The target is a ThiS family protein from Streptococcus, and the sequence used here may be only one domain of it. Its site combines a largely hydrophobic patch of β-strands with neighbouring loops and the C-terminal tail. The binder is an antibody Fv, with residues numbered sequentially along each chain and not by an antibody scheme. All the structures and outcomes that follow are computational predictions, not measurements.

Target sequence: MKFKYLSKEVDYTTDNLESGINYLIEIDSEFKDTFLDKNGKLKWNCIIAKNGSILDFKRDNLAVVDIQPTDELFLMLQLSGG

Starting design: VH: QVQLQESGPGLVKPSETLSLTCTVSGGSISSEYILWGWIRQPPGKGLEWIGSILASGVTFYNPSLKSRVTISVDTSKNQFSLKMNSMTAADTAVYYCARDLDDGDGELPGMIGVAIEYWGQGTLVTVSS VL: QSALTQPPSVSGAPGQRVAISCTGSSADDDEGDDVHWYQQLPRTAPKLLIYGNDKRPSGVPDRFSGSQSGTSASLVITGLQPEDEADYFCQSWDRSIYGEVFGTGTKVTVL

Predicted complex (target, then binder):
Amino acid sequence: MKFKYLSKEVDYTTDNLESGINYLIEIDSEFKDTFLDKNGKLKWNCIIAKNGSILDFKRDNLAVVDIQPTDELFLMLQLSGG
Amino acid sequence: QVQLQESGPGLVKPSETLSLTCTVSGGSISSEYILWGWIRQPPGKGLEWIGSILASGVTFYNPSLKSRVTISVDTSKNQFSLKMNSMTAADTAVYYCARDLDDGDGELPGMIGVAIEYWGQGTLVTVSS
Amino acid sequence: QSALTQPPSVSGAPGQRVAISCTGSSADDDEGDDVHWYQQLPRTAPKLLIYGNDKRPSGVPDRFSGSQSGTSASLVITGLQPEDEADYFCQSWDRSIYGEVFGTGTKVTVL
Repeated sequence: MKFKYLSKEVDYTTDNLESGINYLIEIDSEFKDTFLDKNGKLKWNCIIAKNGSILDFKRDNLAVVDIQPTDELFLMLQLSGG
Repeated sequence: QVQLQESGPGLVKPSETLSLTCTVSGGSISSEYILWGWIRQPPGKGLEWIGSILASGVTFYNPSLKSRVTISVDTSKNQFSLKMNSMTAADTAVYYCARDLDDGDGELPGMIGVAIEYWGQGTLVTVSS
Repeated sequence: QSALTQPPSVSGAPGQRVAISCTGSSADDDEGDDVHWYQQLPRTAPKLLIYGNDKRPSGVPDRFSGSQSGTSASLVITGLQPEDEADYFCQSWDRSIYGEVFGTGTKVTVL
């Protein structure tokens, strides 16, 4: 699986979104600081595109998201109230 | 000075497909987190967001239109396009292309969905037999 | 889908203050999404007037101001002038659809 975020690319073989996110947290403090809230969950304004199409997911249950090891995930933040 | 210009036919027959192109000048379609959008406005009515696209080709669609809308980007031509199938009289509107505000000077990396900063002049599309 | 609700029209004499409300469900949390405002003069494209609830782009007079409280936002025009006669639209992000939503629009009339 290829993860794209913050103009970076990271390859990690998984079919589990939670496992992939946990890997990014371990290897990249900028990812953690940018995409995680104070409770260690993906921020509520996180948007993920799978292979160019928006992925609908619940941030409290990443393990059930339908992804494949060959997918490309693009992670973004939607600007929200400040 | 980013400038946006819509081009395409002003008259479309019922059931046919609308095809519009937005040509960008004074800037480029290259930043990963800037949304390029299509908005329409029926005469005398409000604004309706149709969809948006990132330079990467990631698309966002209004669910009410998604089944008949395709947005695409060609970064080598500095253009993005709208295709809308099965046009009806209710689709008669001014069609605008647009670019979101660029806030990406490093303070909020990876952010999308800011306000619309640049609008094209708009092109009237009439659906009539 | 759902549009943000605005009054259809407001009016005022030159020099007066008018306010335009923008109301809608932008999210189920306490921190609503940012609201942006556009001015549309007759037969022209919309123009960004206020972004991020209360920020003015360069060139927008300070008699235009924005605010947000809960699920409601407001655009205020003080010192109303004849050239302010236009349509005004609010806009925010709708997280349920991953996209933009516009308000119903308000016509400002200068008496």

In the starting model, VH CDR-H3 lies along target Leu77 to Leu79, hydrogen bonding backbone to backbone. CDR-H1 and CDR-H2 cover target Ile54, Phe74 and Met76, while VL reaches target Trp44, Ile47, Gln78 and the tail.

The first candidate has proline in place of VH Val114, a CDR-H3 residue resting against target Leu79. It is predicted to bind far less tightly than the starting design, which remains the running best. No reliable bound arrangement emerges. Proline lacks an amide hydrogen and restricts the backbone, so it may disturb the shape of the loop.

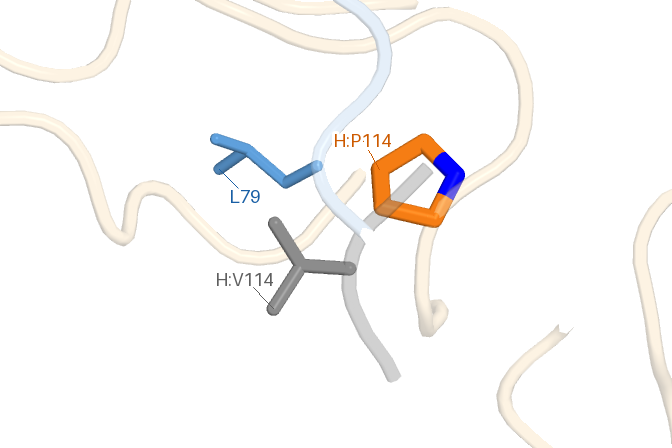
Proline in place of VH Val114 beside target Leu79, with the old side chain gray, the new one orange and the target blue. Each close-up shows one of several predicted models, with close polar atoms joined by dashes; only those that persist from model to model count as bonds in the text.

The next puts leucine in place of VH Pro109, which packs against target Leu6 from CDR-H3. This binder likely ranks above the running best, and the substitution is carried forward. The leucine only grazes target Leu6, Thr34 and Leu77. VH Leu54 gains target Phe74, but VH Ile112 loses target Ile47 and VL Asp34 loses its hydrogen bond to target Gly81. These contacts do not explain the gain.

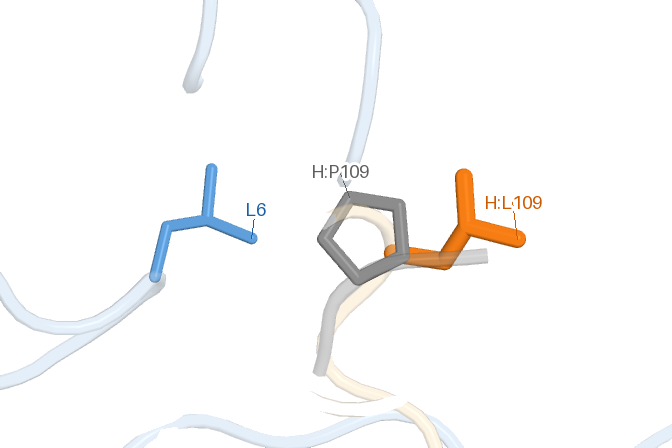
Leucine in place of VH Pro109, near target Leu6.

Three substitutions follow together: tyrosine in place of VH Glu107, leucine in place of VL Gly32 and asparagine in place of VL Tyr98. The glutamate skims target Leu6 and Ser7, the glycine forms a backbone hydrogen bond with target Gly81, and Tyr98 covers target Ile47 and Ile54. The predicted interface is far worse than that of the running best. Neither the new tyrosine nor the leucine makes steady contact, and the asparagine keeps only Ile54. A small amide is plausibly poor cover for two isoleucines, though the blame cannot be divided.

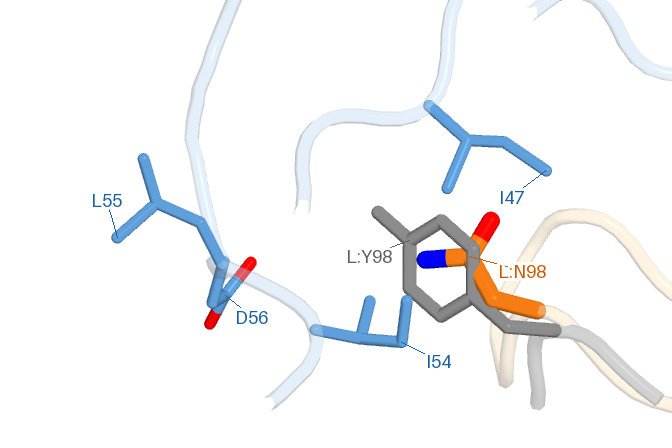
Asparagine in place of VL Tyr98, with target Ile47, Ile54, Leu55 and Asp56.

Another candidate has isoleucine in place of VH Val58, which sits in CDR-H2 against target Ala49 and Gly52. Its modelled grip loosens. The isoleucine keeps both contacts and reaches target Phe74, while VH Leu54 loses that ring and VH Ile112 regains target Ile47. The extra carbon may displace a neighbour in a space that valine already fills.

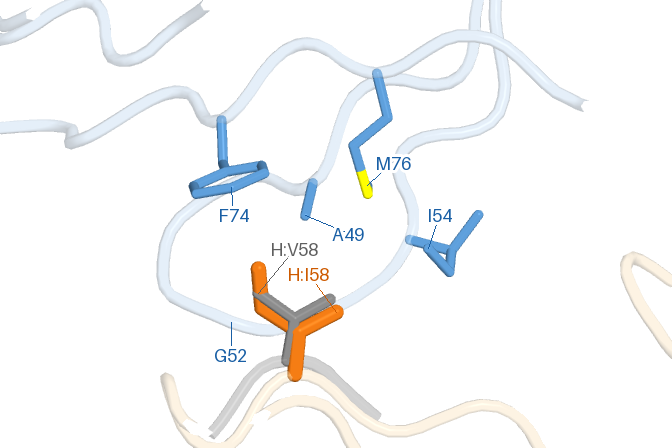
Isoleucine in place of VH Val58, among target Ala49, Gly52, Ile54, Phe74 and Met76.

Methionine in place of VH Ile112 alters a residue that packs on target Met76 and hydrogen bonds through its backbone to target Leu77 and Leu79. Computed affinity falls sharply. The hydrogen bonds survive, but the side chain trades Met76 for target Ile47. VH Phe60 also loses Met76, and VH Leu54 loses target Phe74. A branched, compact hydrocarbon probably supports this cluster better than a long, flexible chain.

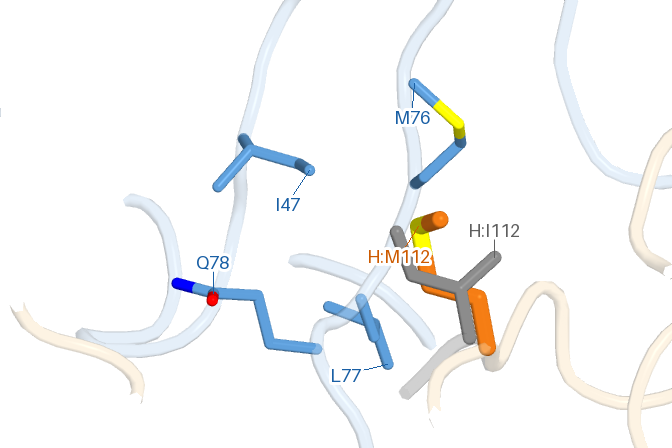
Methionine in place of VH Ile112, with target Ile47, Met76, Leu77 and Gln78.

The next candidate combines proline in place of VH Leu109, phenylalanine in place of VL Gly32 and tyrosine in place of VL Trp93. The leucine lightly touches target Leu6, Thr34 and Leu77, the glycine bonds to the backbone of target Gly81, and the tryptophan lies on target Gln78. Against the running best, the predicted outcome is a large loss. Proline packs on Leu6 again, but the phenylalanine finds no steady partner, the tyrosine hardly meets Gln78, and VL Arg95 loses Gln78 too. A weaker hold on that glutamine and on the tail may contribute.

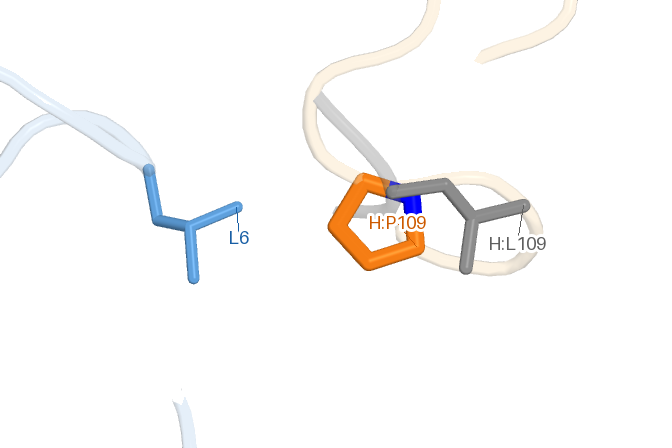
Proline in place of VH Leu109, near target Leu6.

Isoleucine in place of VH Gly113 adds a side chain where CDR-H3 just brushes target Leu79. This binder is expected to bind about as tightly as the running best, and is not kept. The isoleucine packs on Leu79. VH Leu54 takes over target Met76 from VH Phe60, and VH Ile112 and Val114 take over target Gln78 from VL Arg95. There seems to be room here, but the gains and losses may cancel.

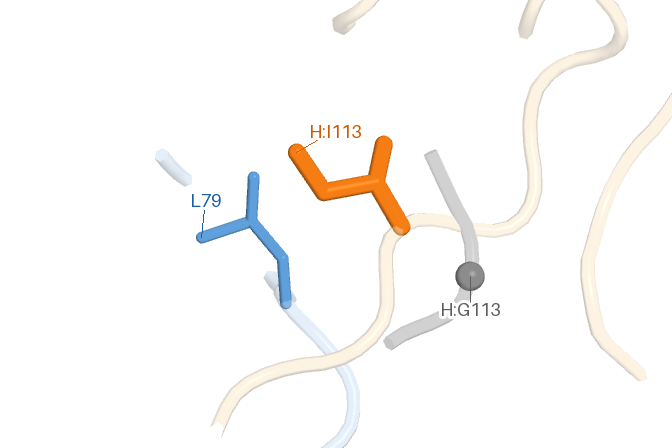
Isoleucine in place of VH Gly113, beside target Leu79.

Next come methionine in place of VH Ser56, phenylalanine in place of VH Gly57 and serine in place of VL Arg95. The two CDR-H2 residues graze target Phe74 and Gly52 respectively, while the arginine lies against target Trp44 and Gln78. The binder likely ranks below the running best. Methionine packs on target Lys4 and Phe74, but phenylalanine still only grazes Gly52, and serine loses Trp44 and most of its contact with Gln78. The added bulk may not repay the loss of arginine's long reach.

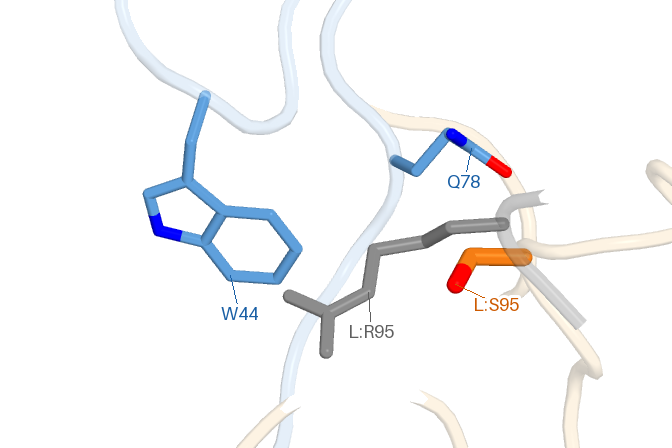
Serine in place of VL Arg95, with target Trp44 and Gln78.

A further candidate has tyrosine in place of VH Glu32, serine in place of VL Trp93 and phenylalanine in place of VL Arg95. At this stage the glutamate only skims target Ser7 and Phe74, both VL residues contact target Gln78, and the arginine also meets target Trp44. The modelled interface is much poorer than that of the running best. Tyrosine packs on Ser7 and Phe74, and phenylalanine spreads over target Trp44 and Gln78 to Ser80, but serine scarcely reaches Gln78 and Leu79. Removing the broad indole may cost more than the new rings supply.

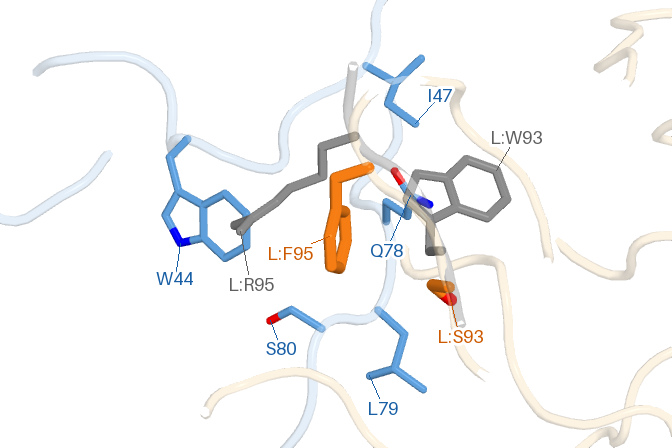
Phenylalanine in place of VL Arg95 and serine in place of VL Trp93, with target Trp44, Ile47, Gln78, Leu79 and Ser80.

Histidine in place of VH Val58, tryptophan in place of VH Gly110 and histidine in place of VL Trp93 arrive together. The valine contacts target Ala49 and Gly52, the glycine bonds to the backbone of target Leu77, and Trp93 rests on target Gln78. The predicted grip loosens greatly, and the binder cannot be placed with confidence. Crowding at VH 58 or 110 is a possible cause, but there are no dependable contacts to test it against.

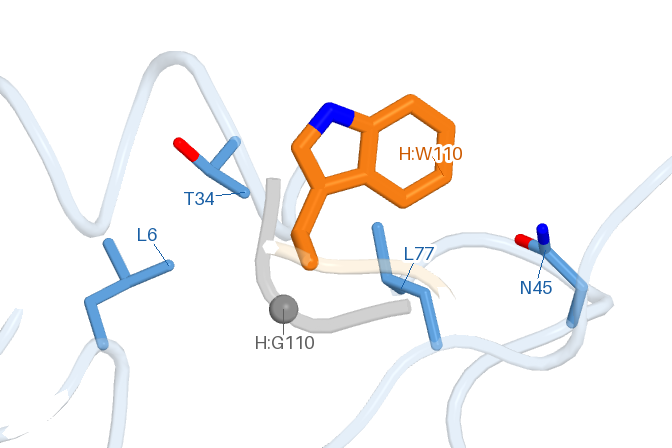
Tryptophan in place of VH Gly110, laid onto the earlier design's pose, with target Leu6, Thr34, Asn45 and Leu77.

The following candidate changes CDR-H3 alone, with proline in place of VH Leu109, asparagine in place of VH Gly113 and proline in place of VH Ile116. The leucine grazes target Leu6, Thr34 and Leu77, the glycine grazes target Leu79, and the isoleucine has no steady contact. Predicted affinity rises, and all three substitutions enter the running best. Asparagine packs on Leu79, while Pro109 brushes Leu6 and Thr34 and Pro116 stays clear of the target. VH Leu54 moves from target Phe74 to Met76, and VH Ile112 and Val114 replace VL Arg95 on target Gln78. Isoleucine at 113 gives similar contacts without a gain, so the prolines may help by stiffening the loop, but no single substitution can be credited.

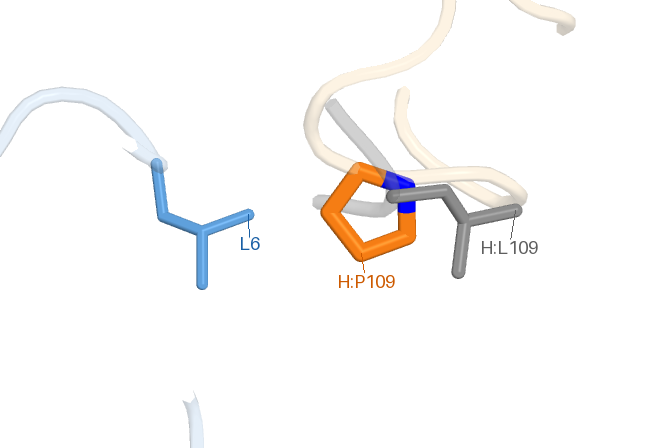
Proline in place of VH Leu109, shown with target Leu6.

On this background come alanine in place of VH Glu32, glutamate in place of VH Gly110 and proline in place of VL Arg95. Glu32 now hydrogen bonds to target Ser7, the glycine bonds to the backbone of target Leu77, and the arginine packs on target Trp44. The computed result is a heavy loss. The new glutamate keeps the backbone bond and meets target Leu6 and Thr34, but the Ser7 and Trp44 contacts vanish, as does the bond from VH Tyr33 to the Leu6 backbone. Those losses, or a charge placed against leucine, could account for it.

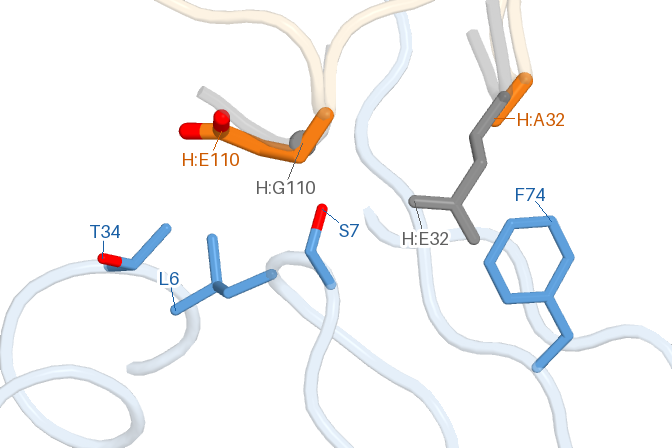
Glutamate in place of VH Gly110 and alanine in place of VH Glu32, with target Leu6, Ser7, Thr34 and Phe74.

Another candidate carries arginine in place of VH Thr59, tyrosine in place of VH Phe60 and glutamate in place of VL Asp34. The threonine pairs with the backbone of target Gly52, the phenylalanine covers target Ile47, Ile54 and Met76, and the aspartate bonds to the backbone of target Gly81 and Gly82. It is expected to bind far more weakly than the running best. The model yields no trustworthy complex, so the cause is uncertain, although burying a hydroxyl among three nonpolar side chains could be costly.

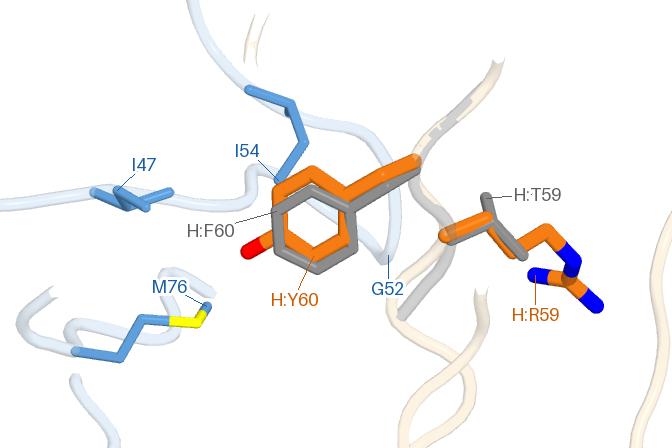
Tyrosine in place of VH Phe60 and arginine in place of VH Thr59, laid onto the earlier design's pose, with target Ile47, Gly52, Ile54 and Met76.

Aspartate in place of VH Glu32, tyrosine in place of VH Leu108 and leucine in place of VL Asp34 alter residues that contact target Ser7, Leu79, and Gly81 and Gly82, respectively. This binder likely ranks alongside the running best, which stays unchanged. Asp32 gives up the Ser7 bond and packs on target Phe74, the tyrosine only grazes Leu79, and VH Tyr33 loses target Met76. The new leucine lies along target Leu79 to Gly81, and VL Gly32 bonds to the Gly81 backbone, perhaps offsetting the losses.

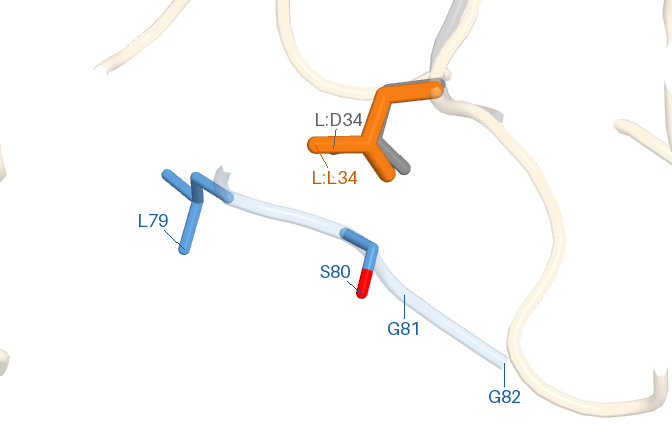
Leucine in place of VL Asp34, along target Leu79, Ser80, Gly81 and Gly82.

The next has proline in place of VH Leu108, threonine in place of VH Ile112 and tryptophan in place of VL Tyr98. The leucine rests on target Leu79 and the tyrosine on target Ile47 and Ile54, while Ile112 packs on target Met76 and Gln78 and bonds to the backbone of Leu77 and Leu79. The predicted interface is far inferior to that of the running best. The binder shifts, with VH Met111 taking over the backbone bonds, threonine meeting Leu79 and proline meeting target Thr34. Tryptophan extends to target Asn45, Cys46 and Gln78, but VH Tyr33 and Val58 lose contacts. The loop appears to slip by one residue, possibly pulling the other VH loops out of position.

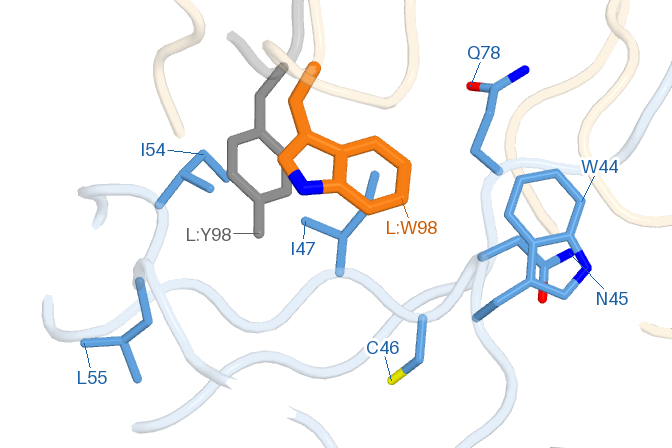
Tryptophan in place of VL Tyr98, with target Trp44, Asn45, Cys46, Ile47, Ile54, Leu55 and Gln78.

Isoleucine in place of VH Val58 returns, joined by leucine in place of VL Glu31 and tyrosine in place of VL Trp93. The valine contacts target Ala49 and Gly52, the glutamate packs on and hydrogen bonds to target Trp44, and Trp93 lies on target Gln78. The modelled grip slackens greatly. Tyrosine keeps Gln78 and adds a hydrogen bond to it, but leucine loses Trp44. Isoleucine again reaches target Phe74, while VH Tyr33 loses Phe74 and target Met76, and VH Glu32 loses its bond to target Ser7. Crowding near Phe74 probably contributes, as it seems to with isoleucine alone.

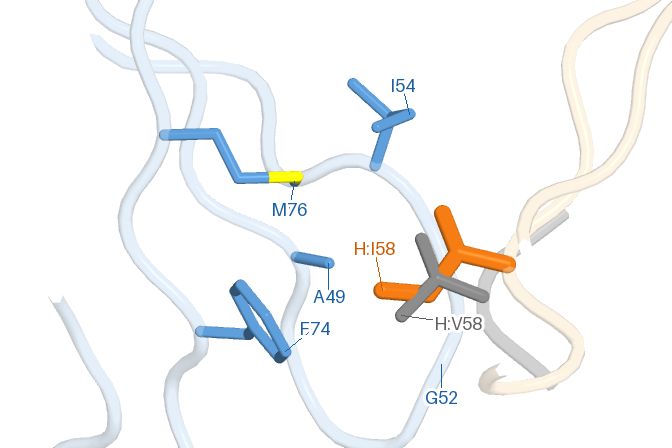
Isoleucine in place of VH Val58, shown with target Ala49, Gly52, Ile54, Phe74 and Met76.

Leucine in place of VL Asp34 is also tried by itself, at the residue that bonds to the backbone of target Gly81 and Gly82. Predicted affinity holds about steady, and the running best is retained. The leucine packs along target Leu79, Ser80 and Gly81, and VL Gly32 supplies a backbone bond to Gly81. The tail apparently accepts either a polar or a nonpolar partner here.

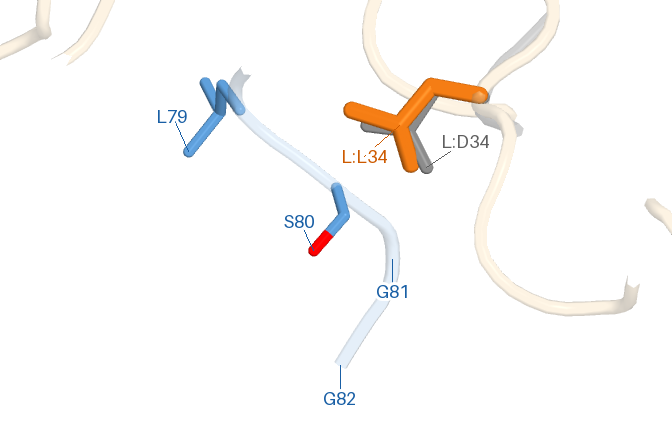
Leucine in place of VL Asp34, beside target Leu79, Ser80, Gly81 and Gly82.

The best design overall has asparagine in place of VH Gly113 and proline in place of VH Ile116, with VH 109 back at its original proline. Its interface is modelled with confidence, and it is predicted to bind far better than the starting design.

Final design: VH: QVQLQESGPGLVKPSETLSLTCTVSGGSISSEYILWGWIRQPPGKGLEWIGSILASGVTFYNPSLKSRVTISVDTSKNQFSLKMNSMTAADTAVYYCARDLDDGDGELPGMINVAPEYWGQGTLVTVSS VL: QSALTQPPSVSGAPGQRVAISCTGSSADDDEGDDVHWYQQLPRTAPKLLIYGNDKRPSGVPDRFSGSQSGTSASLVITGLQPEDEADYFCQSWDRSIYGEVFGTGTKVTVL

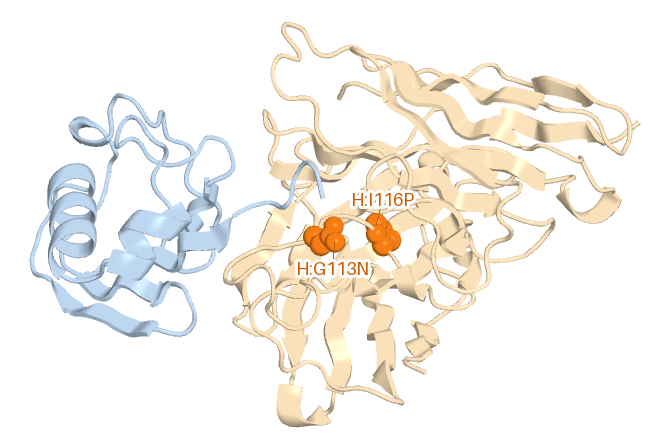
The whole final complex, with the target pale blue, the binder pale orange and the side chains that differ from the start as orange spheres.

The predictions favor a CDR-H3 that pairs with the backbone of target Leu77 and Leu79, with glycine at VH 110, isoleucine at VH 112 and valine at VH 114. Asparagine at VH 113 and proline at VH 116 are favored in combination with proline at VH 109. The hydrophobic patch of target Ile47, Ala49, Ile54, Phe74 and Met76 suits a compact valine at VH 58 and the rings of VH Tyr33, VH Phe60 and VL Tyr98. VL Trp93 covers target Gln78, and VL Glu31 and Arg95 meet target Trp44, although support for the rings and these VL residues comes only from contacts and combined substitutions. VL 34 takes aspartate or leucine about equally well.

The clearest things to avoid are proline at VH 114, methionine at VH 112 and extra bulk at VH 58. On this target the predictions favor keeping the backbone pairing in register and the hydrophobic patch closely fitted over simply adding larger side chains.